# Fitting a nanobody to a RelE/StbE toxin

This site on the bacterial RelE/StbE replicon stabilization toxin posed a mixed chemical problem. Hydrophobic side chains on helices and a strand lay among charged groups, which are costly to bury without a polar partner.

Target sequence: MAERFAIRLSKSAEKFLYKLPAKQFKQITTKIFSLQIEPRPQDCKLLKGQEGLYRVDQGEYRIIYEITDDTIEVFRVGKRNDDEVYENL

Starting nanobody: EVQLLESGGGEVQPGGSLRLSCAASGFTFDYYFMHWYRQAPGKQREWVSTIISSTFAKYAESVKGRFTISRDNAKNTLYLQMSSLRAEDTAVYYCARFDTLNPGKLVWGQGTLVTVKP

Co-folded model of the target and the binder:
Amino acid sequence: MAERFAIRLSKSAEKFLYKLPAKQFKQITTKIFSLQIEPRPQDCKLLKGQEGLYRVDQGEYRIIYEITDDTIEVFRVGKRNDDEVYENL
Amino acid sequence: EVQLLESGGGEVQPGGSLRLSCAASGFTFDYYFMHWYRQAPGKQREWVSTIISSTFAKYAESVKGRFTISRDNAKNTLYLQMSSLRAEDTAVYYCARFDTLNPGKLVWGQGTLVTVKP
């Protein structure tokens, strides 16, 4: 009983992760992978006005994702206090 | 049982190339981010590269432009193509995946030795 969800990243999320320093990249990808095991962790929240989208935070970063069938779809990663993470959702 | 088995290490001259392989079994390979780490004698194990998908990979600055990580999900195999090798690349190379029982930790292979002769 190990894998419950595949992980898919949007192009936007990939681009953001690509630019991260190695330490933050490791921290954020570890958090994203934890959603495969527990897709609604205690710290997740539904986004207001965006049905079906969740958020979790890792340090100063926010991960916006959806849970569909057998997949965690990561739509955006950005800084928590940067409105850009919510653009074009 | 989860198994990760590296191969392809050996001795090479500076400027040479090697391709490492990691055969994976006991888990759904394409569900996992896969990693290469290395450990030089007397040093800490250090991150080399991570592949998330066939189109997304990231590298430590020290290997960027010289190493290429790839995966073949049909064969449950991870690869590291190394070129322009230098003496400082001498290390035991490990493949790894996320440890589902201990989040934040990795499950490691046994390693394969790469020696770049000075």

Every structure and binding outcome here came from prediction, and nothing was measured. Numbering is sequential along each chain, without an antibody scheme, and residues belong to the nanobody unless labelled as the target's. Each mutant was built on the working design, the best so far, and replaced it only by outranking it.

## CDR1 and the target's N-terminus

Here F27T lowered predicted binding. F27 had only grazed target E3, and threonine found no lasting contact. Yet the nanobody shifted, T28 lost its hydrogen bond to target E3, and Y31 left target E3 and F5. The phenylalanine may have supported the loop's shape.

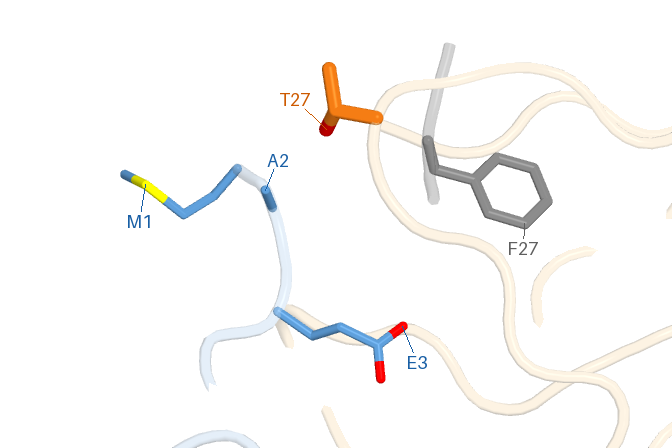
F27T near target M1, A2 and E3, with the old side chain gray, the new one orange and target residues blue. These views use one predicted model apiece and draw its polar contacts as dashes; the text follows the consensus of the predictions, so the two can differ.

The Y32L variant was expected to bind less tightly than the working design. Tyrosine had hydrogen-bonded to target E3 and rested against target E3 and F33. Leucine, which has no hydroxyl, met target I7 instead. T28 and Y31 also lost contacts with target E3, suggesting that these neighbours depended on one another.

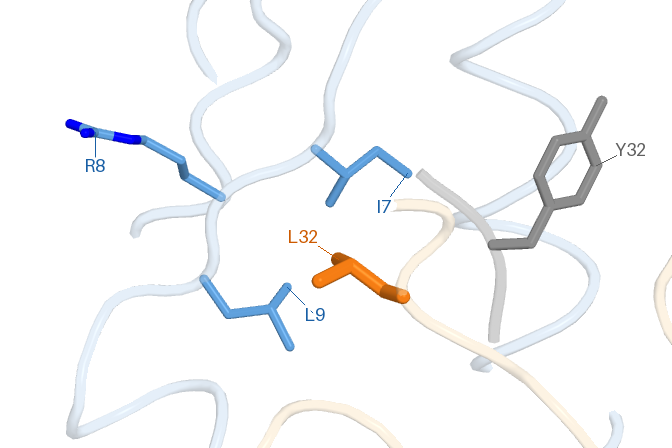
Y32L near target I7, R8 and L9, with the old binder overlaid on the new pose.

## CDR2 and CDR3 against the helices

The predicted affinity with F56L fell far below that of the working design. In CDR2, the F56 ring had lain against target E14, L17, Y18 and F25. The mutant could not be placed reliably, so hydrophobicity alone seemed insufficient here.

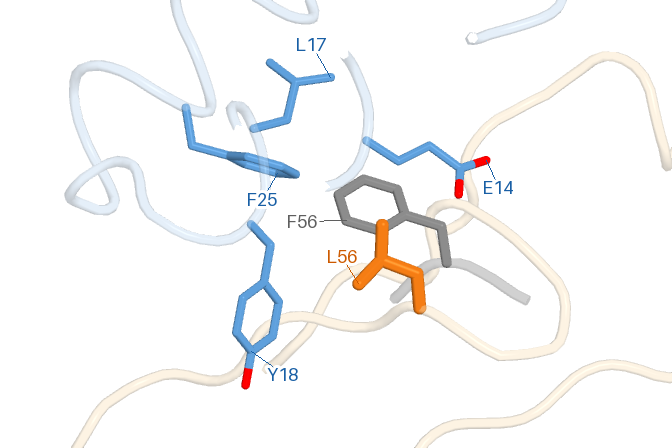
F56L beside target E14, L17, Y18 and F25.

Together, T55Y and K58D sharply lowered modelled binding. T55 had only brushed target E14, whereas K58 had hydrogen-bonded to the backbone of target Y18 and L20 and leaned on target F25. No dependable complex emerged. Aspartate cannot donate hydrogen bonds to backbone carbonyls, a plausible cause, although either mutation could have been responsible.

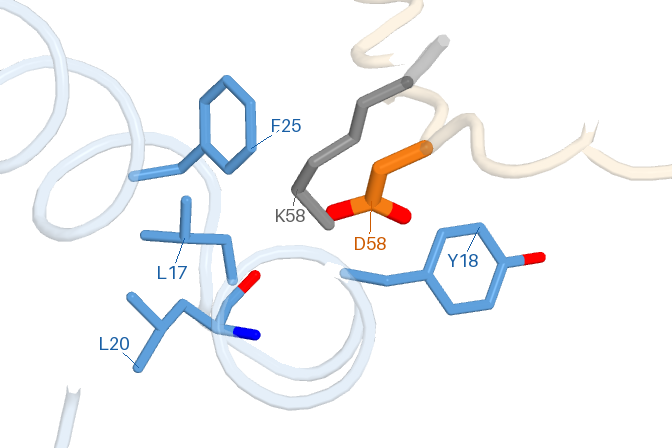
K58D beside target L17, Y18, L20 and F25.

The T100F variant was predicted to bind far less tightly than the working design. This CDR3 threonine had sat against target F33 and I37, and phenylalanine left the binding mode uncertain. Although that patch was hydrophobic, it may have lacked room for a ring.

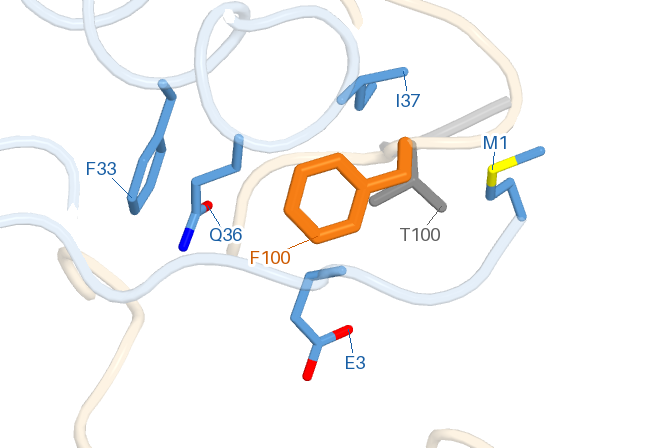
T100F near target F33, Q36 and I37.

The computed affinity conferred by F56V trailed that of the working design. Valine still reached target E14 and Y18 but missed target L17 and F25. New contacts from I52 to target L17 and P103 to target I37 apparently did not replace the ring's broad coverage. Why valine fared less badly than leucine was unclear.

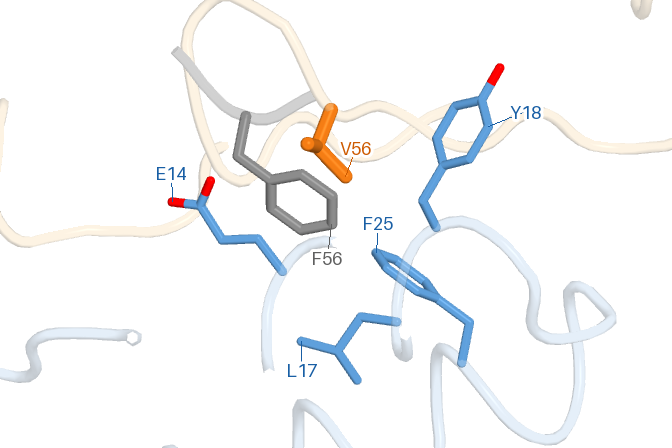
F56V beside target E14, L17, Y18 and F25.

## The two ends of CDR1

F27N reduced predicted binding. A faint contact with target E3 became an equally faint one with target R4, and the nanobody moved. Y32 gained target I7 and L9, and binder F33 gained target L17, but T28 and Y31 lost the same contacts as with F27T. Both polar replacements thus pointed to a structural role for F27.

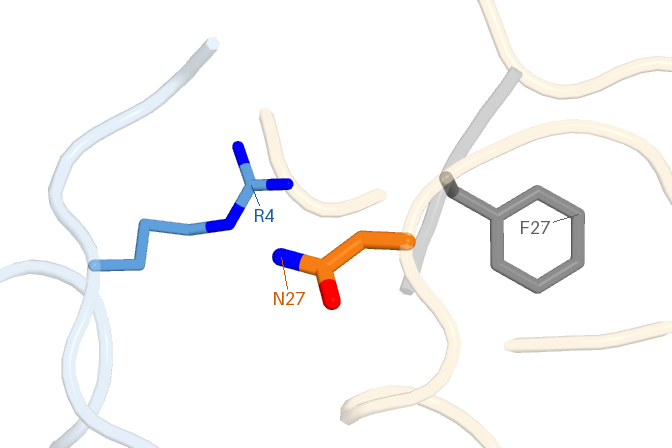
F27N near target R4, with the old binder overlaid on the new pose.

The F33S variant was expected to bind about as well as the working design, and was not kept. Binder F33 had touched target I7, T29 and I32, while serine touched only the target's own F33. The ring's contacts seemingly contributed little overall.

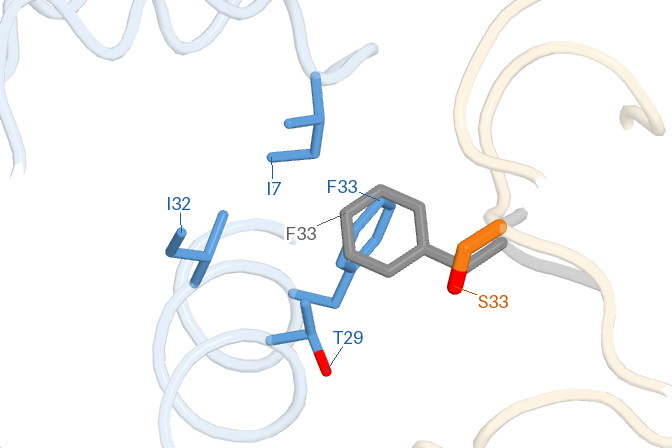
Binder F33S among target I7, T29, I32 and F33.

## CDR3 around target T30

The predicted affinity conferred by G104E exceeded that of the working design, and the mutation was carried forward. Like glycine, glutamate hardly reached target T30, but neighbouring P103 now settled against target F33 and S34. Replacing a flexible glycine may have steadied the loop in a useful shape.

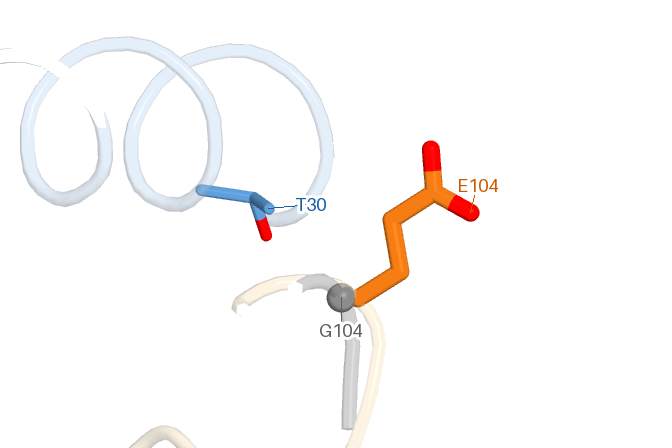
G104E near target T30.

Here F98D greatly lowered computed binding. F98 had covered target T29, T30 and F33, and the aspartate mutant had no trustworthy placement. The swap probably removed important packing while putting a charge where water could not easily reach it.

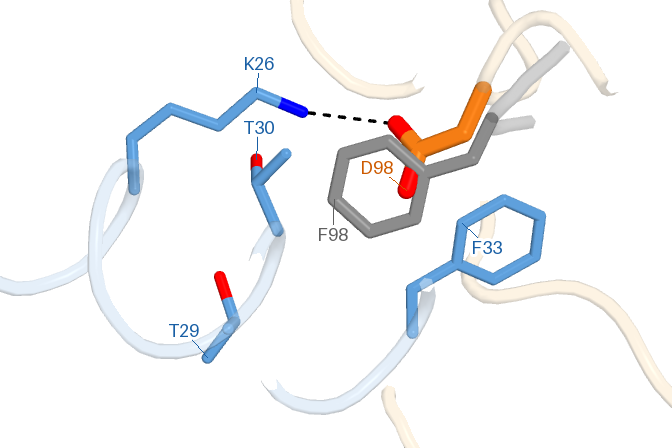
F98D beside target K26, T29, T30 and F33.

## CDR1 and CDR2 along the target's strand

The Y31K variant was predicted to bind more tightly than the working design and took its place. Tyrosine had lain across target E3, F5 and A6. Lysine kept the contact with target F5 and the main-chain hydrogen bond to target Q36, and added a bond to the backbone of target E3. That bond may have helped, even as I52 lost touch with target F25.

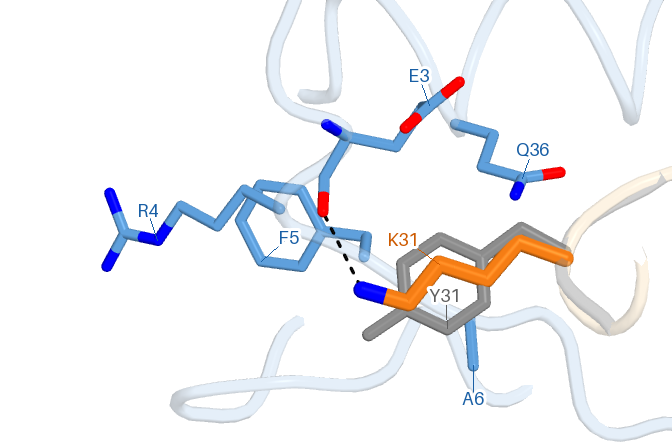
Y31K beside target E3, R4, F5, A6 and Q36.

The modelled affinity with I52L and L101A surpassed that of the working design, so both were kept. I52 had touched target L9, and leucine reached target I7 as well. In CDR3, L101 had skimmed target M1, while alanine had no stable partner. T55 gained a hydrogen bond to target E14 and F56 reached target L9, though T100 left target I37. Better coverage of the hydrophobic strand was a possible reason, but neither mutation was tested alone.

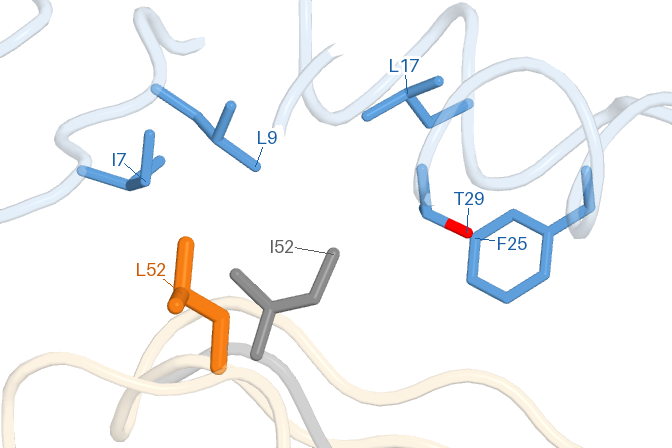
I52L among target I7, L9, L17, F25 and T29.

## Across the three loops

Combining K31W with K58Y lowered predicted binding steeply. Tryptophan spread over target E3 through A6 but lacked lysine's bond to the target E3 backbone. At position 58, tyrosine bonded to the backbone of target L20 and A22, where lysine had bonded to target Y18 and L20. Framework W47 lost target F25, and L52 traded target I7 for target F25. The larger rings may have disturbed nearby packing, though their effects could not be separated.

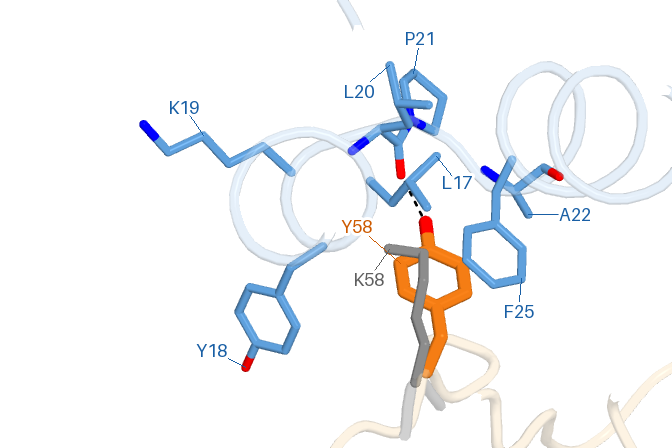
K58Y beside target Y18, L20, A22 and F25.

The variant with F56Y and E104L was expected to bind much less tightly than the working design. F56 had nestled among target L9, E14, L17, Y18 and F25, while E104 had scarcely met target T30. With no reliable complex to inspect, a poorly accommodated hydroxyl and an altered CDR3 both remained possible causes.

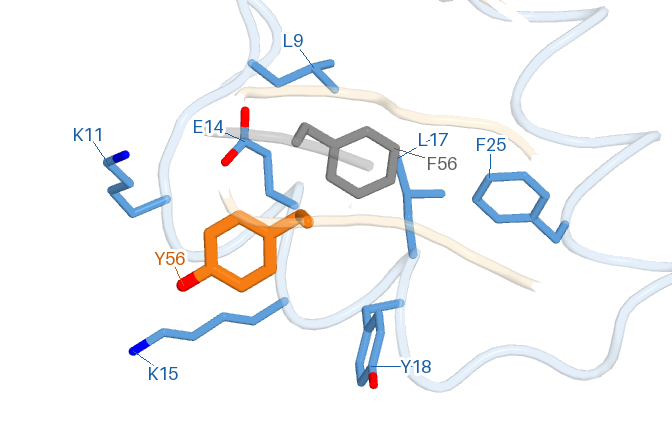
F56Y among target L9, E14, L17, Y18 and F25.

The computed affinity with K31V and T100L lagged far behind that of the working design. Valine kept lysine's contacts with target A6 and Q36, and leucine extended threonine's contact with target F33 to target I37. However, positions 28, 31 and 32 all lost their hydrogen bonds to target E3. That loss likely outweighed the added packing, whichever mutation caused it.

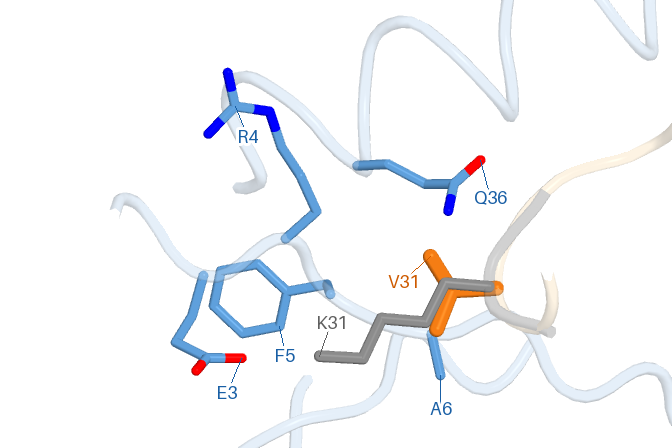
K31V beside target E3, R4, F5, A6 and Q36.

F33W strongly reduced predicted binding. Binder F33 had contacted target T29 and I32, and tryptophan added target I7 and L9. L52 lost those same strand residues and K31 lost target A6, so the indole seemed to crowd its neighbours. This fitted the earlier tolerance of a small serine.

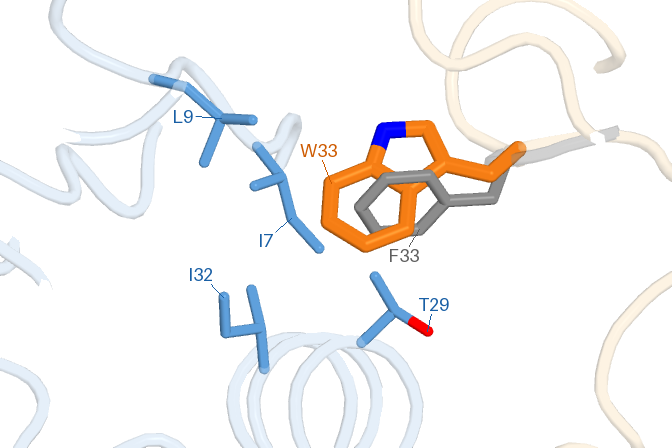
Binder F33W among target I7, L9, T29 and I32.

## Contacts with the target's backbone

The K31Y variant was expected to bind about as well as the working design, so lysine stayed. Tyrosine gave up the bond to the target E3 backbone but lay across target E3, F5 and A6, and T100 regained target I37. Lysine's earlier advantage apparently depended on the surrounding sequence, which now included L52 and A101.

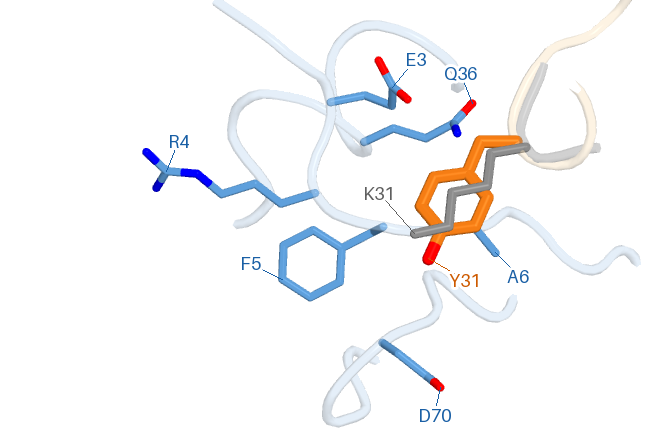
K31Y beside target E3, F5, A6 and Q36.

The predicted affinity conferred by K31R roughly equalled that of the working design, which again stayed unchanged. Arginine bonded to the backbone of target R4 instead of target E3, and rested on target E3, F5 and A6. T28 lost its hydrogen bonds to target E3, perhaps cancelling any gain.

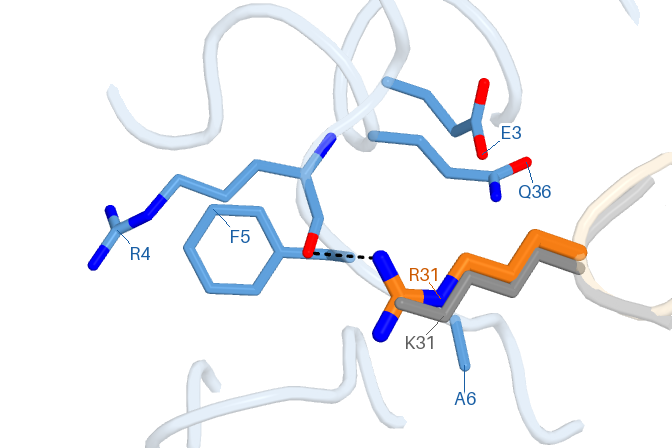
K31R beside target E3, R4, F5, A6 and Q36.

Here K58L severely lowered modelled binding. Lysine had bonded to the backbone of target Y18 and L20 while lying against target Y18 and F25, and leucine yielded no convincing complex. This single mutation suggested that hydrocarbon alone could not replace lysine's reach and charged tip.

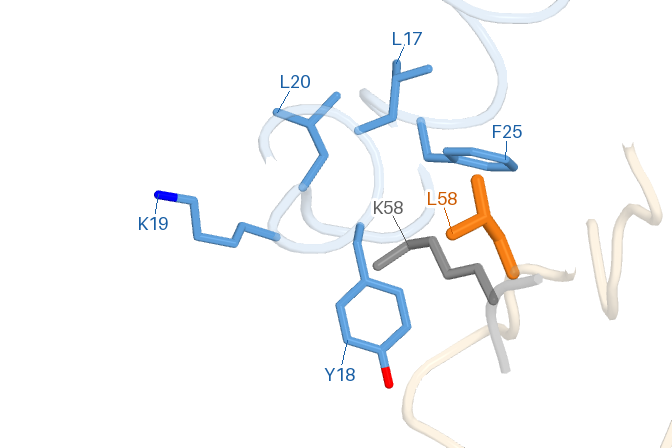
K58L beside target Y18, L20 and F25.

## The whole interface

The best design carried Y31K, I52L, L101A and G104E. Its predicted binding was far better than that of the start, and its interface was modelled with confidence.

Final sequence: EVQLLESGGGEVQPGGSLRLSCAASGFTFDKYFMHWYRQAPGKQREWVSTILSSTFAKYAESVKGRFTISRDNAKNTLYLQMSSLRAEDTAVYYCARFDTANPEKLVWGQGTLVTVKP

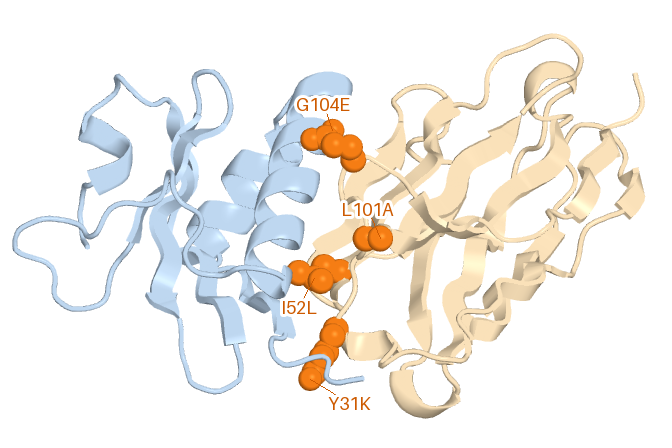
The final complex, with the target pale blue, the binder pale orange and side chains that differ from the start as orange spheres.

The predictions favored phenylalanine at 56, against target L9, L17, Y18 and F25, and at 98, against target T29, T30 and F33. They also favored lysine at 58, bonding to the backbone of target Y18 and L20. In CDR1, the preferred arrangement had T28 and Y32 hydrogen-bonding to target E3, with F27 probably supporting the loop. Position 31 accepted lysine, arginine or tyrosine, all of which kept the main-chain bond to target Q36. L52 with A101 helped as a pair, and glutamate outranked glycine at 104.

The changes to avoid, by these predictions, were small polar residues at 27, aliphatic ones at 32, 56 or 58, aspartate at 98, and extra bulk at 33 or 100. Added contacts often failed to help when neighbouring residues lost theirs.